A protein surface that combines a β-strand with a neighboring loop poses a mixed chemical problem. Its exposed backbone needs hydrogen-bond partners, its acidic side chains need water or a countercharge, and its small hydrophobic groups need a cover of matching shape. Here that surface belongs to the bacterial large ribosomal subunit protein bL21, and the binder is a nanobody. All structures and outcomes below come from computational predictions of the interface, not from measurements.

Target sequence: MYAVIKTGGKQYRVAEGQILRVEKIEGAAEGSNVEFAEVLLVGKEGETTVGTPVVAGAKVTAEVVKQGRGRKIEIIKFRRRKHSRKHQGHRQHFTEIKISSISA

Starting nanobody: EVQVVESGGGLVQPGGSLRLSCAASGFTDIQILSKIGWYRQAPGNQHERVAIIDSGGSTDYPDSVKGRFTISRDNAKNTGYLQMNSLKSEDTAVYYCAAHVVGRYRLTYWGQGTQVTVSS

Predicted starting complex, target first:
């Protein structure tokens, strides 16, 4: 069984036991649980239930594994009068979760 | 950040009573403590829910503790209580409080646990 959830403006395909990084979930302490009610699709045994826009009664529960900062994004700037290269680091915040259950 | 602290555990003889407390704090202005649950885990066992209470006072108990355990809550203090009567050796476990919080997200926060030991 798998589901597609929407959180933080992004969509994720998830299955029970899967560990993934999602957009930061504010207030989610390590070891706490989060429930996602925005379930867009549930797939089970060759059957697919598609939400309009969400699958009614479907829920995905996950354990919060950590809150963190992920990939460093380098931003390169150029100047017209002088050719110089600046590297600027910008890190994306994330919440790492482990999918505990999918209920449809 | 919401924090959950259990207290009231200890050593008690069979047939005795204990009252556990669960204090939840650190709520933002949009967060609501929707449910308080008590769970227990004995060595070698999985977690078992022993009581849950919603904000309207509706409760649920498994048969293993029904009639012996009573959950209550003080909404003004964001505190839950578990009155445990007629304790048995099989009630020996670490008891955890779960705070079910609704705000921008639906989150469950856990305390660190309090030990209850029923032994003669």
């Amino acid at each position: 069984m798998y589901a597609v959830i929407k959180t933080g403006g992004k969509q994720y395909r998830v299955a029970e036991g899967q560990i993934l990084r999602v957009e930061k979930i504010e207030g989610a302490a390590e070891g706490s649980n989060v429930e996602f009610a925005e379930v867009l699709l549930v797939g089970k045994e060759g059957e697919t239930t598609v939400g309009t826009p969400v699958v009614a009664g479907a829920k995905v529960t996950a354990e919060v594994v950590k809150q963190g900062r992920g990939r460093k994004i380098e931003i390169i700037k150029f100047r017209r009068r002088k050719h110089s290269r600046k590297h600027q680091g910008h890190r994306q915040h994330f919440t790492e979760i482990k999918i505990s259950s999918i209920s449809a | 950040e919401v924090q959950v602290v259990e207290s009231g555990g200890g050593l008690v003889q069979p047939g005795g009573s204990l009252r556990l407390s669960c204090a939840a704090s650190g709520f933002t202005d949009i967060q609501i403590l929707s449910k308080i649950g008590w769970y227990r885990q004995a060595p070698g066992n999985q977690h078992e829910r022993v009581a849950i209470i919603d904000s309207g006072g509706s409760t649920d108990y498994p048969d293993s503790v029904k009639g012996r355990f009573t959950i209550s809550r003080d909404n003004a203090k964001n505190t839950g209580y578990l009155q445990m009567n007629s304790l048995k050796s099989e009630d020996t476990a670490v008891y955890y409080c779960a705070a079910h919080v609704v705000g921008r997200y639906r989150l469950t926060y856990w305390g660190q646990g309090t030990q209850v030991t029923v032994s003669s």

Numbering runs sequentially along each chain, without an antibody scheme. In the starting model, the nanobody's CDR3 loop lies against the target strand carrying Ser32 to Glu35 and the target loop from Lys24 to Ala29. From the nanobody framework, Glu1 rests against target Ala29 and Trp110 hydrogen-bonds to target Asn33. Each variant is made from, and compared with, the current lead, which is initially this starting design.

The model says Leu107Val, in CDR3, greatly weakens the interface. Leucine sits against target Ala28 and Val34, spanning loop and strand, whereas the variant has no reliable docked position. Valine is also hydrophobic but is a carbon shorter, so it may lack the reach this spot needs.

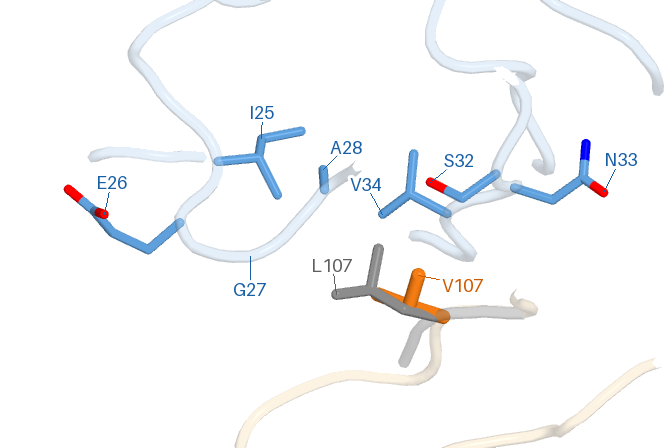
Leu107Val overlaid on the lead's pose, with the old side chain gray, the new one orange and target residues, including Ala28 and Val34, blue. Throughout, dashed lines are the polar contacts of just the one model drawn; the text counts only contacts that most of the models share.

In the Thr108Val variant, the predicted interaction is much weaker. This CDR3 threonine makes a backbone-to-backbone hydrogen bond with target Asn33, and with valine the model cannot place the nanobody with confidence. Valine keeps the backbone and swaps a hydroxyl for a methyl, so that bond alone does not explain the loss.

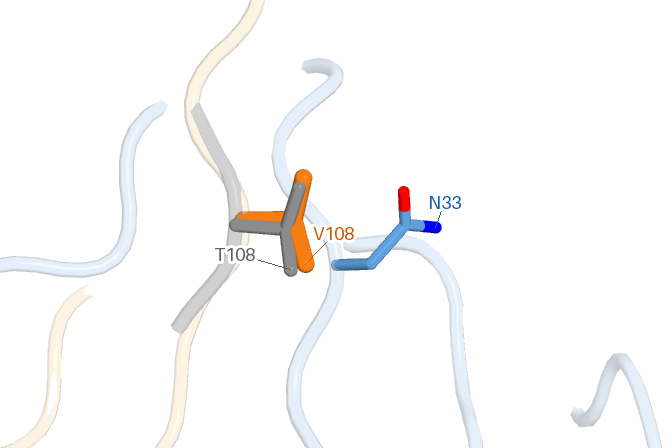
Thr108Val overlaid on the lead's pose, beside target Asn33.

Following Arg106Glu in CDR3, predicted binding is sharply reduced. Arginine pairs its backbone with that of target Glu35, lies against the residue and forms a salt bridge to it. The variant's placement is uncertain, plausibly because glutamate turns that attraction into repulsion between negative charges.

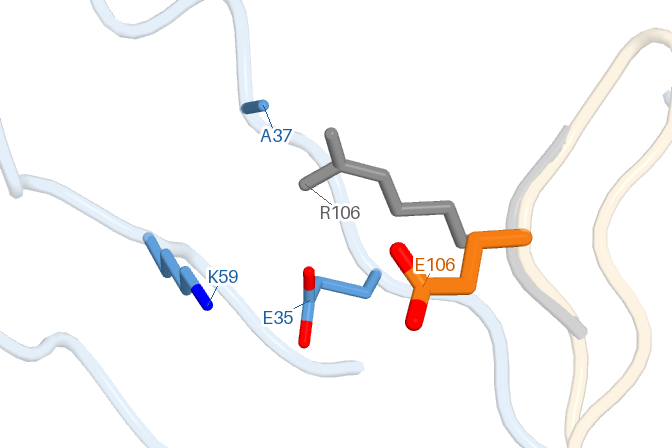
Arg106Glu overlaid on the lead's pose, with target Glu35, Ala37 and Lys59.

According to the model, Gly103Ser severely weakens the interface. This CDR3 glycine has no stable contact with the target, yet the variant loses its well-defined docking. Glycine allows backbone angles that other residues resist, so it may help the loop take the required shape.

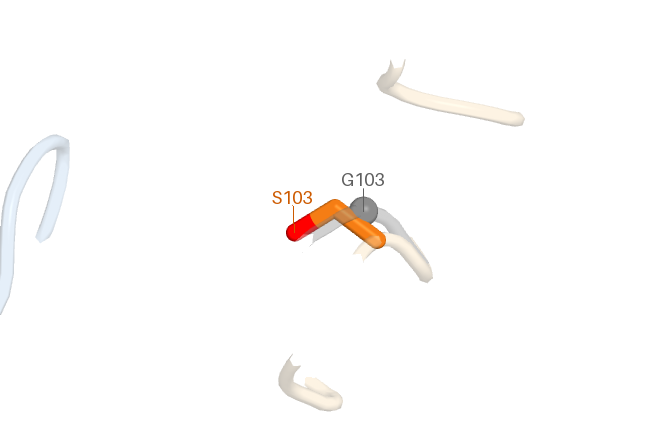
Gly103Ser overlaid on the lead's pose, with no target residue near enough to draw.

In the Tyr105Ile variant, the computed interaction is far weaker. The CDR3 tyrosine leans on target Ile25, while isoleucine yields no dependable arrangement of the complex. A compact, branched side chain may be a poor substitute for the broad aromatic ring.

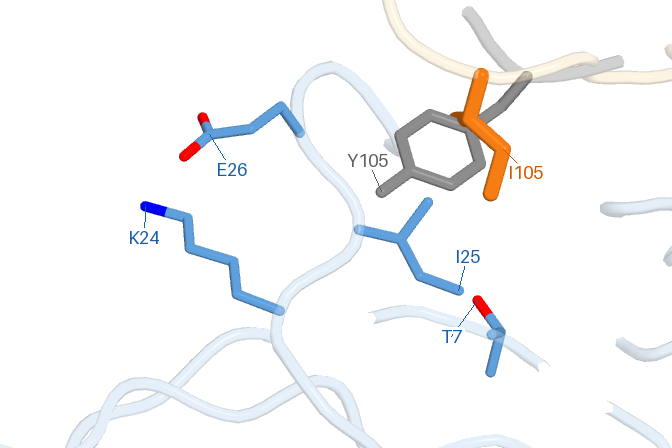
Tyr105Ile with target Thr7, Lys24, Ile25 and Glu26.

After Tyr105Glu, predicted binding falls steeply. The ring that meets target Ile25 is gone, and the docking becomes uncertain. A carboxylate is probably ill suited to this hydrophobic neighbor, and together with the isoleucine result this suggests that the ring itself matters.

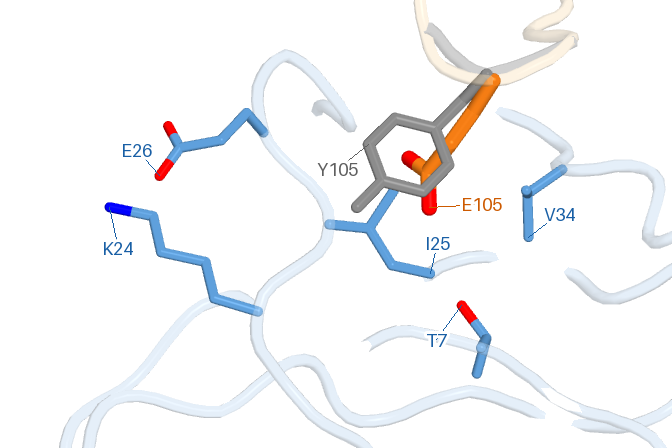
Tyr105Glu overlaid on the lead's pose, near target Lys24, Ile25, Glu26 and Val34.

The model indicates that Tyr109Gln weakens the interface. This CDR3 tyrosine hydrogen-bonds to the backbone of target Gly27 and rests on target Ser32. Glutamine can also form hydrogen bonds, but it gives no trustworthy pose, perhaps because it lacks the ring's rigidity and packing surface.

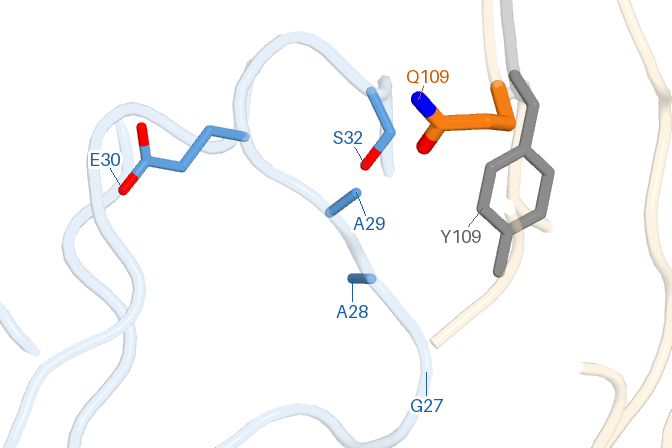
Tyr109Gln with target Gly27 through Glu30 and Ser32.

In the Arg106Tyr variant, the modelled interaction is greatly weakened. Tyrosine is large and polar but uncharged, so it cannot reproduce arginine's salt bridge to target Glu35. No clear binding mode emerges, which suggests that bulk does not make up for positive charge here.

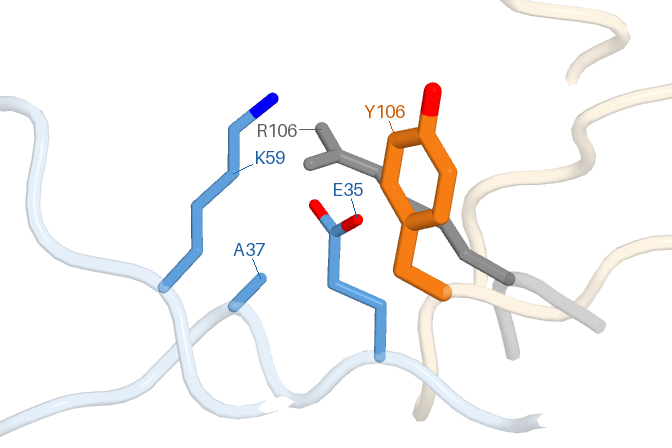
Arg106Tyr with target Glu35, Ala37 and Lys59.

Following Leu107Thr, binding is predicted to be much reduced. The model no longer settles on a pose once leucine's contact with target Ala28 and Val34 is disturbed. Threonine is as short as valine and adds a hydroxyl, so it likely offers too little reach and nonpolar surface.

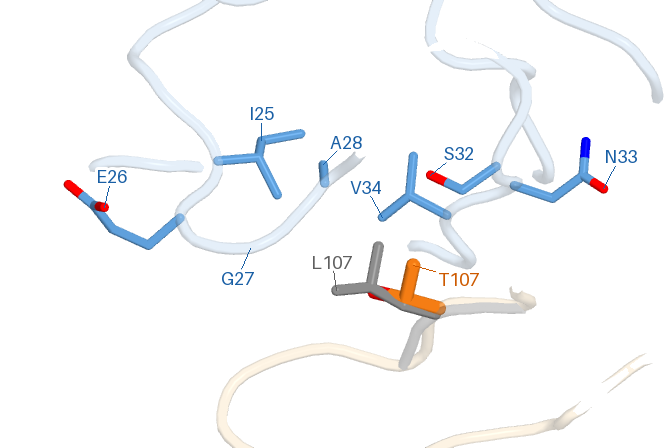
Leu107Thr overlaid on the lead's pose, near target Ile25, Ala28 and Val34.

The model says Tyr109Lys strongly weakens the interface. Tyrosine's hold on target Gly27 and Ser32 gives way to an unresolved docking. Like glutamine, lysine is a flexible hydrogen-bond donor, which supports the inference that this position needs the ring's shape.

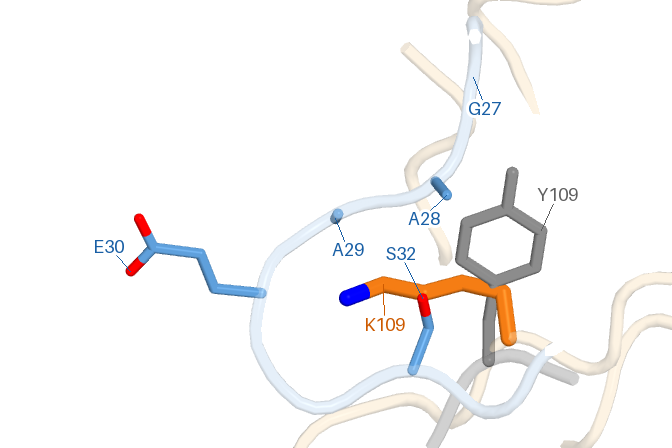
Tyr109Lys with target Gly27 through Glu30 and Ser32.

In the Arg106Lys variant, the predicted interaction is strengthened. Lysine retains the backbone hydrogen bond, packing and salt bridge with target Glu35, and nanobody Leu107 now also touches target Gly27. Unlike glutamate and tyrosine, lysine preserves the positive charge, and its slimmer tip may let the adjacent segment settle closer. This variant becomes the current lead.

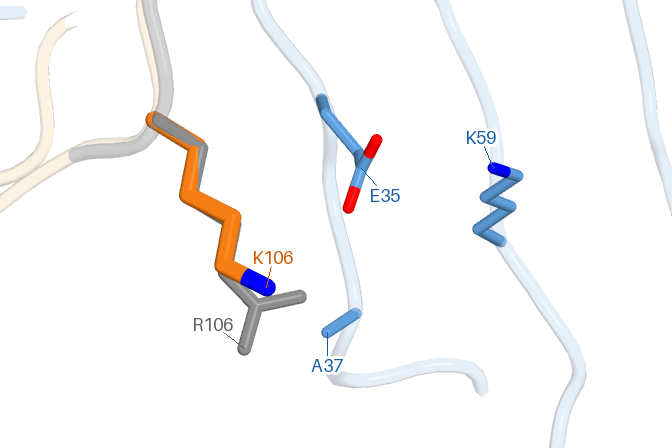
Arg106Lys with target Glu35, Ala37 and Lys59.

Following Thr108Val, now alongside Lys106, predicted binding is again sharply reduced. The lead's backbone bond to target Asn33 gives way to an uncertain placement. The repeat suggests that the threonine hydroxyl matters with either neighbor, although the contacts do not show how.

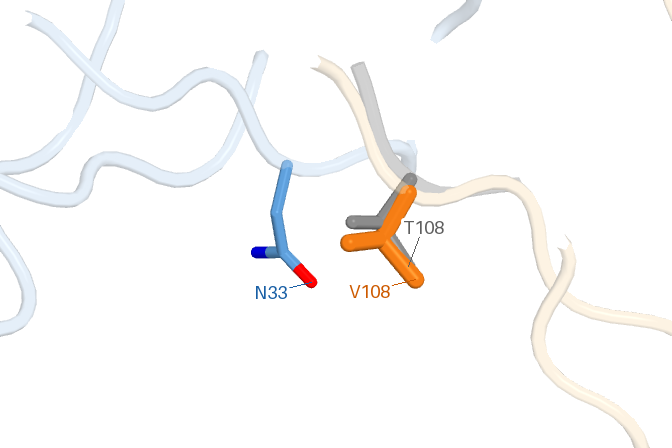
Thr108Val overlaid on the pose of the Lys106 lead, beside target Asn33.

The model finds that Thr28Leu, in CDR1, strengthens the interface. Threonine makes no lasting target contact, whereas leucine lies against target Glu26. Glutamate has nonpolar methylene groups beneath its charged tip, and the longer leucine may use these to extend the interface. The mutation joins Lys106 in the current lead.

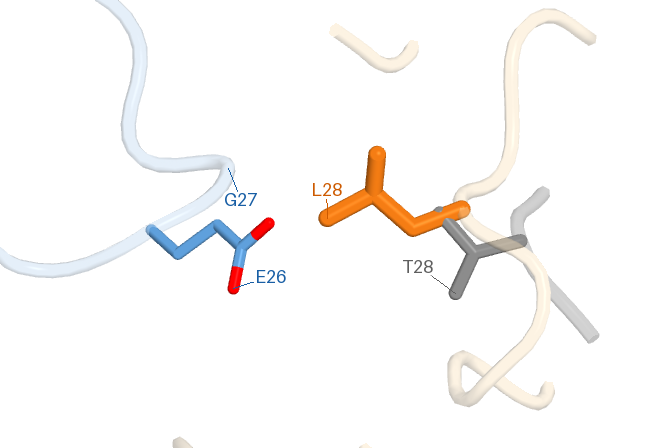
Thr28Leu with target Glu26 and Gly27.

In the Leu107Ile variant, the computed interaction is stronger. Isoleucine keeps the contact with target Ala28 but drops the one with Val34, and nanobody Tyr105 loses a hydrogen bond that it makes in the lead to the backbone of target Lys24. These losses do not explain the gain. One possibility is that β-branching favors an extended backbone while isoleucine, unlike the similarly branched valine and threonine, retains leucine's bulk. Ile107 is carried forward with Leu28 and Lys106.

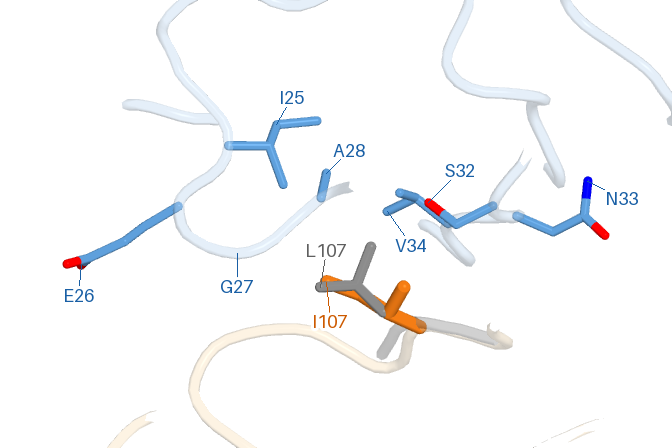
Leu107Ile with target Ile25 through Ala28 and Ser32 through Val34.

After Gly103Thr, predicted binding is greatly reduced. Neither residue steadily touches the target, although nanobody Tyr105 gains a hydrogen bond to target Thr7 and packing against target Phe36. As with serine, a side chain here may distort the loop. New contacts do not necessarily mean a better interface.

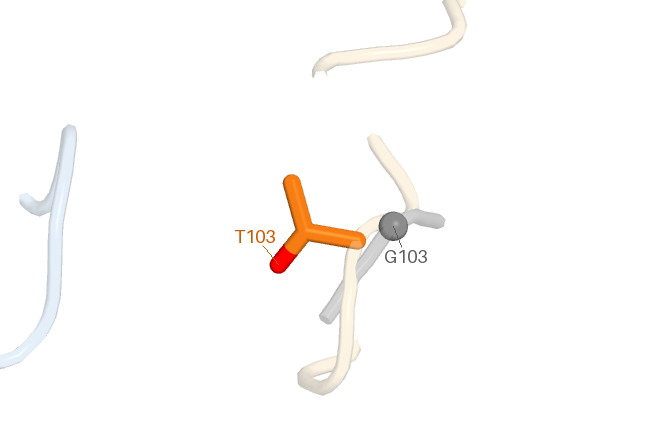
Gly103Thr, with no target residue near enough to draw.

The model says Arg104Lys leaves the interface about as strong as before. Neither side chain at this CDR3 position holds a persistent target contact, and both are positively charged. The current lead keeps arginine.

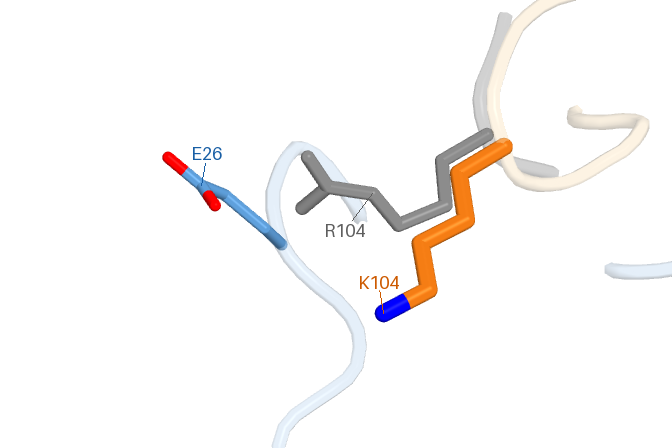
Arg104Lys with target Glu26.

In the Arg104Leu variant, the predicted interaction is weakened. Leucine, like arginine, makes no stable target contact, so direct contacts offer no explanation. Since lysine is tolerated, positive charge may help through longer-range attraction to acidic residues such as target Glu26, or a polar side chain may simply suit the loop better.

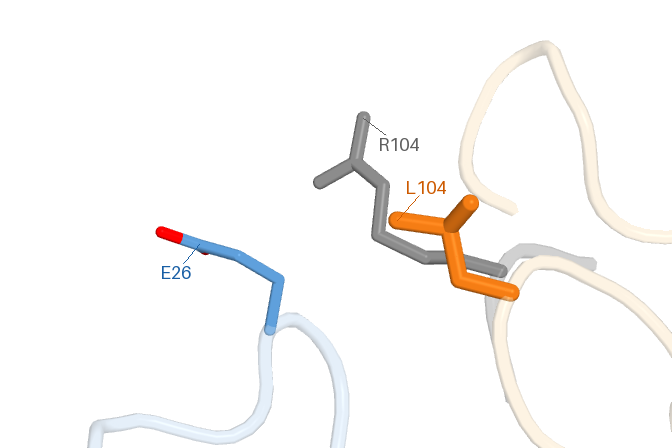
Arg104Leu with target Glu26.

Following Ile30Gly in CDR1, predicted binding is essentially unaltered. Neither residue engages the target consistently, so this side chain appears to contribute little to the interface. The current lead keeps isoleucine.

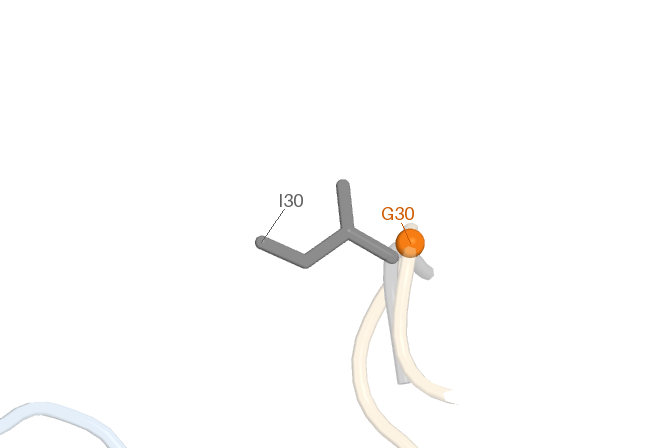
Ile30Gly, with no target residue near enough to draw.

The best design of the series combines Thr28Leu, Arg106Lys and Leu107Ile. Its interface is modelled with confidence, and its predicted binding is far better than that of the starting nanobody.

Final nanobody: EVQVVESGGGLVQPGGSLRLSCAASGFLDIQILSKIGWYRQAPGNQHERVAIIDSGGSTDYPDSVKGRFTISRDNAKNTGYLQMNSLKSEDTAVYYCAAHVVGRYKITYWGQGTQVTVSS

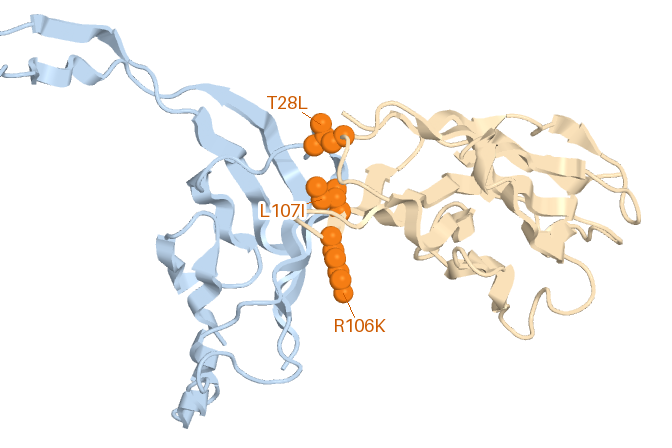
The whole final complex, with the target pale blue, the nanobody pale orange and the changed side chains Leu28, Lys106 and Ile107 as orange spheres.

For this site on bL21, the predictions favor a binder whose CDR3 runs along the target strand, with the backbones of nanobody positions 106 and 108 hydrogen-bonded to target Glu35 and Asn33. Position 106 calls for a positive charge to meet Glu35, and lysine does better than arginine even though it lies near the like-charged target Lys59 in the final model. Position 107 favors a full-sized aliphatic side chain against target Ala28, with isoleucine the best of those tried, and position 108 favors threonine over valine.

Around this core, the models prefer tyrosine at nanobody position 105, against target Ile25, and at 109, where it bonds to the backbone of target Gly27 and covers Gly27, Ala29 and Ser32. Leucine at 28 extends the interface to target Glu26. Framework Glu1 and Trp110 keep their contacts, though no variant tests them. Away from direct contact, the predictions favor glycine at 103 and a basic residue at 104, while position 30 tolerates the loss of its side chain. They argue against an acidic or neutral replacement at 106, a shorter side chain at 107, removal of the hydroxyl at 108, loss of either tyrosine ring, and a side chain added at 103.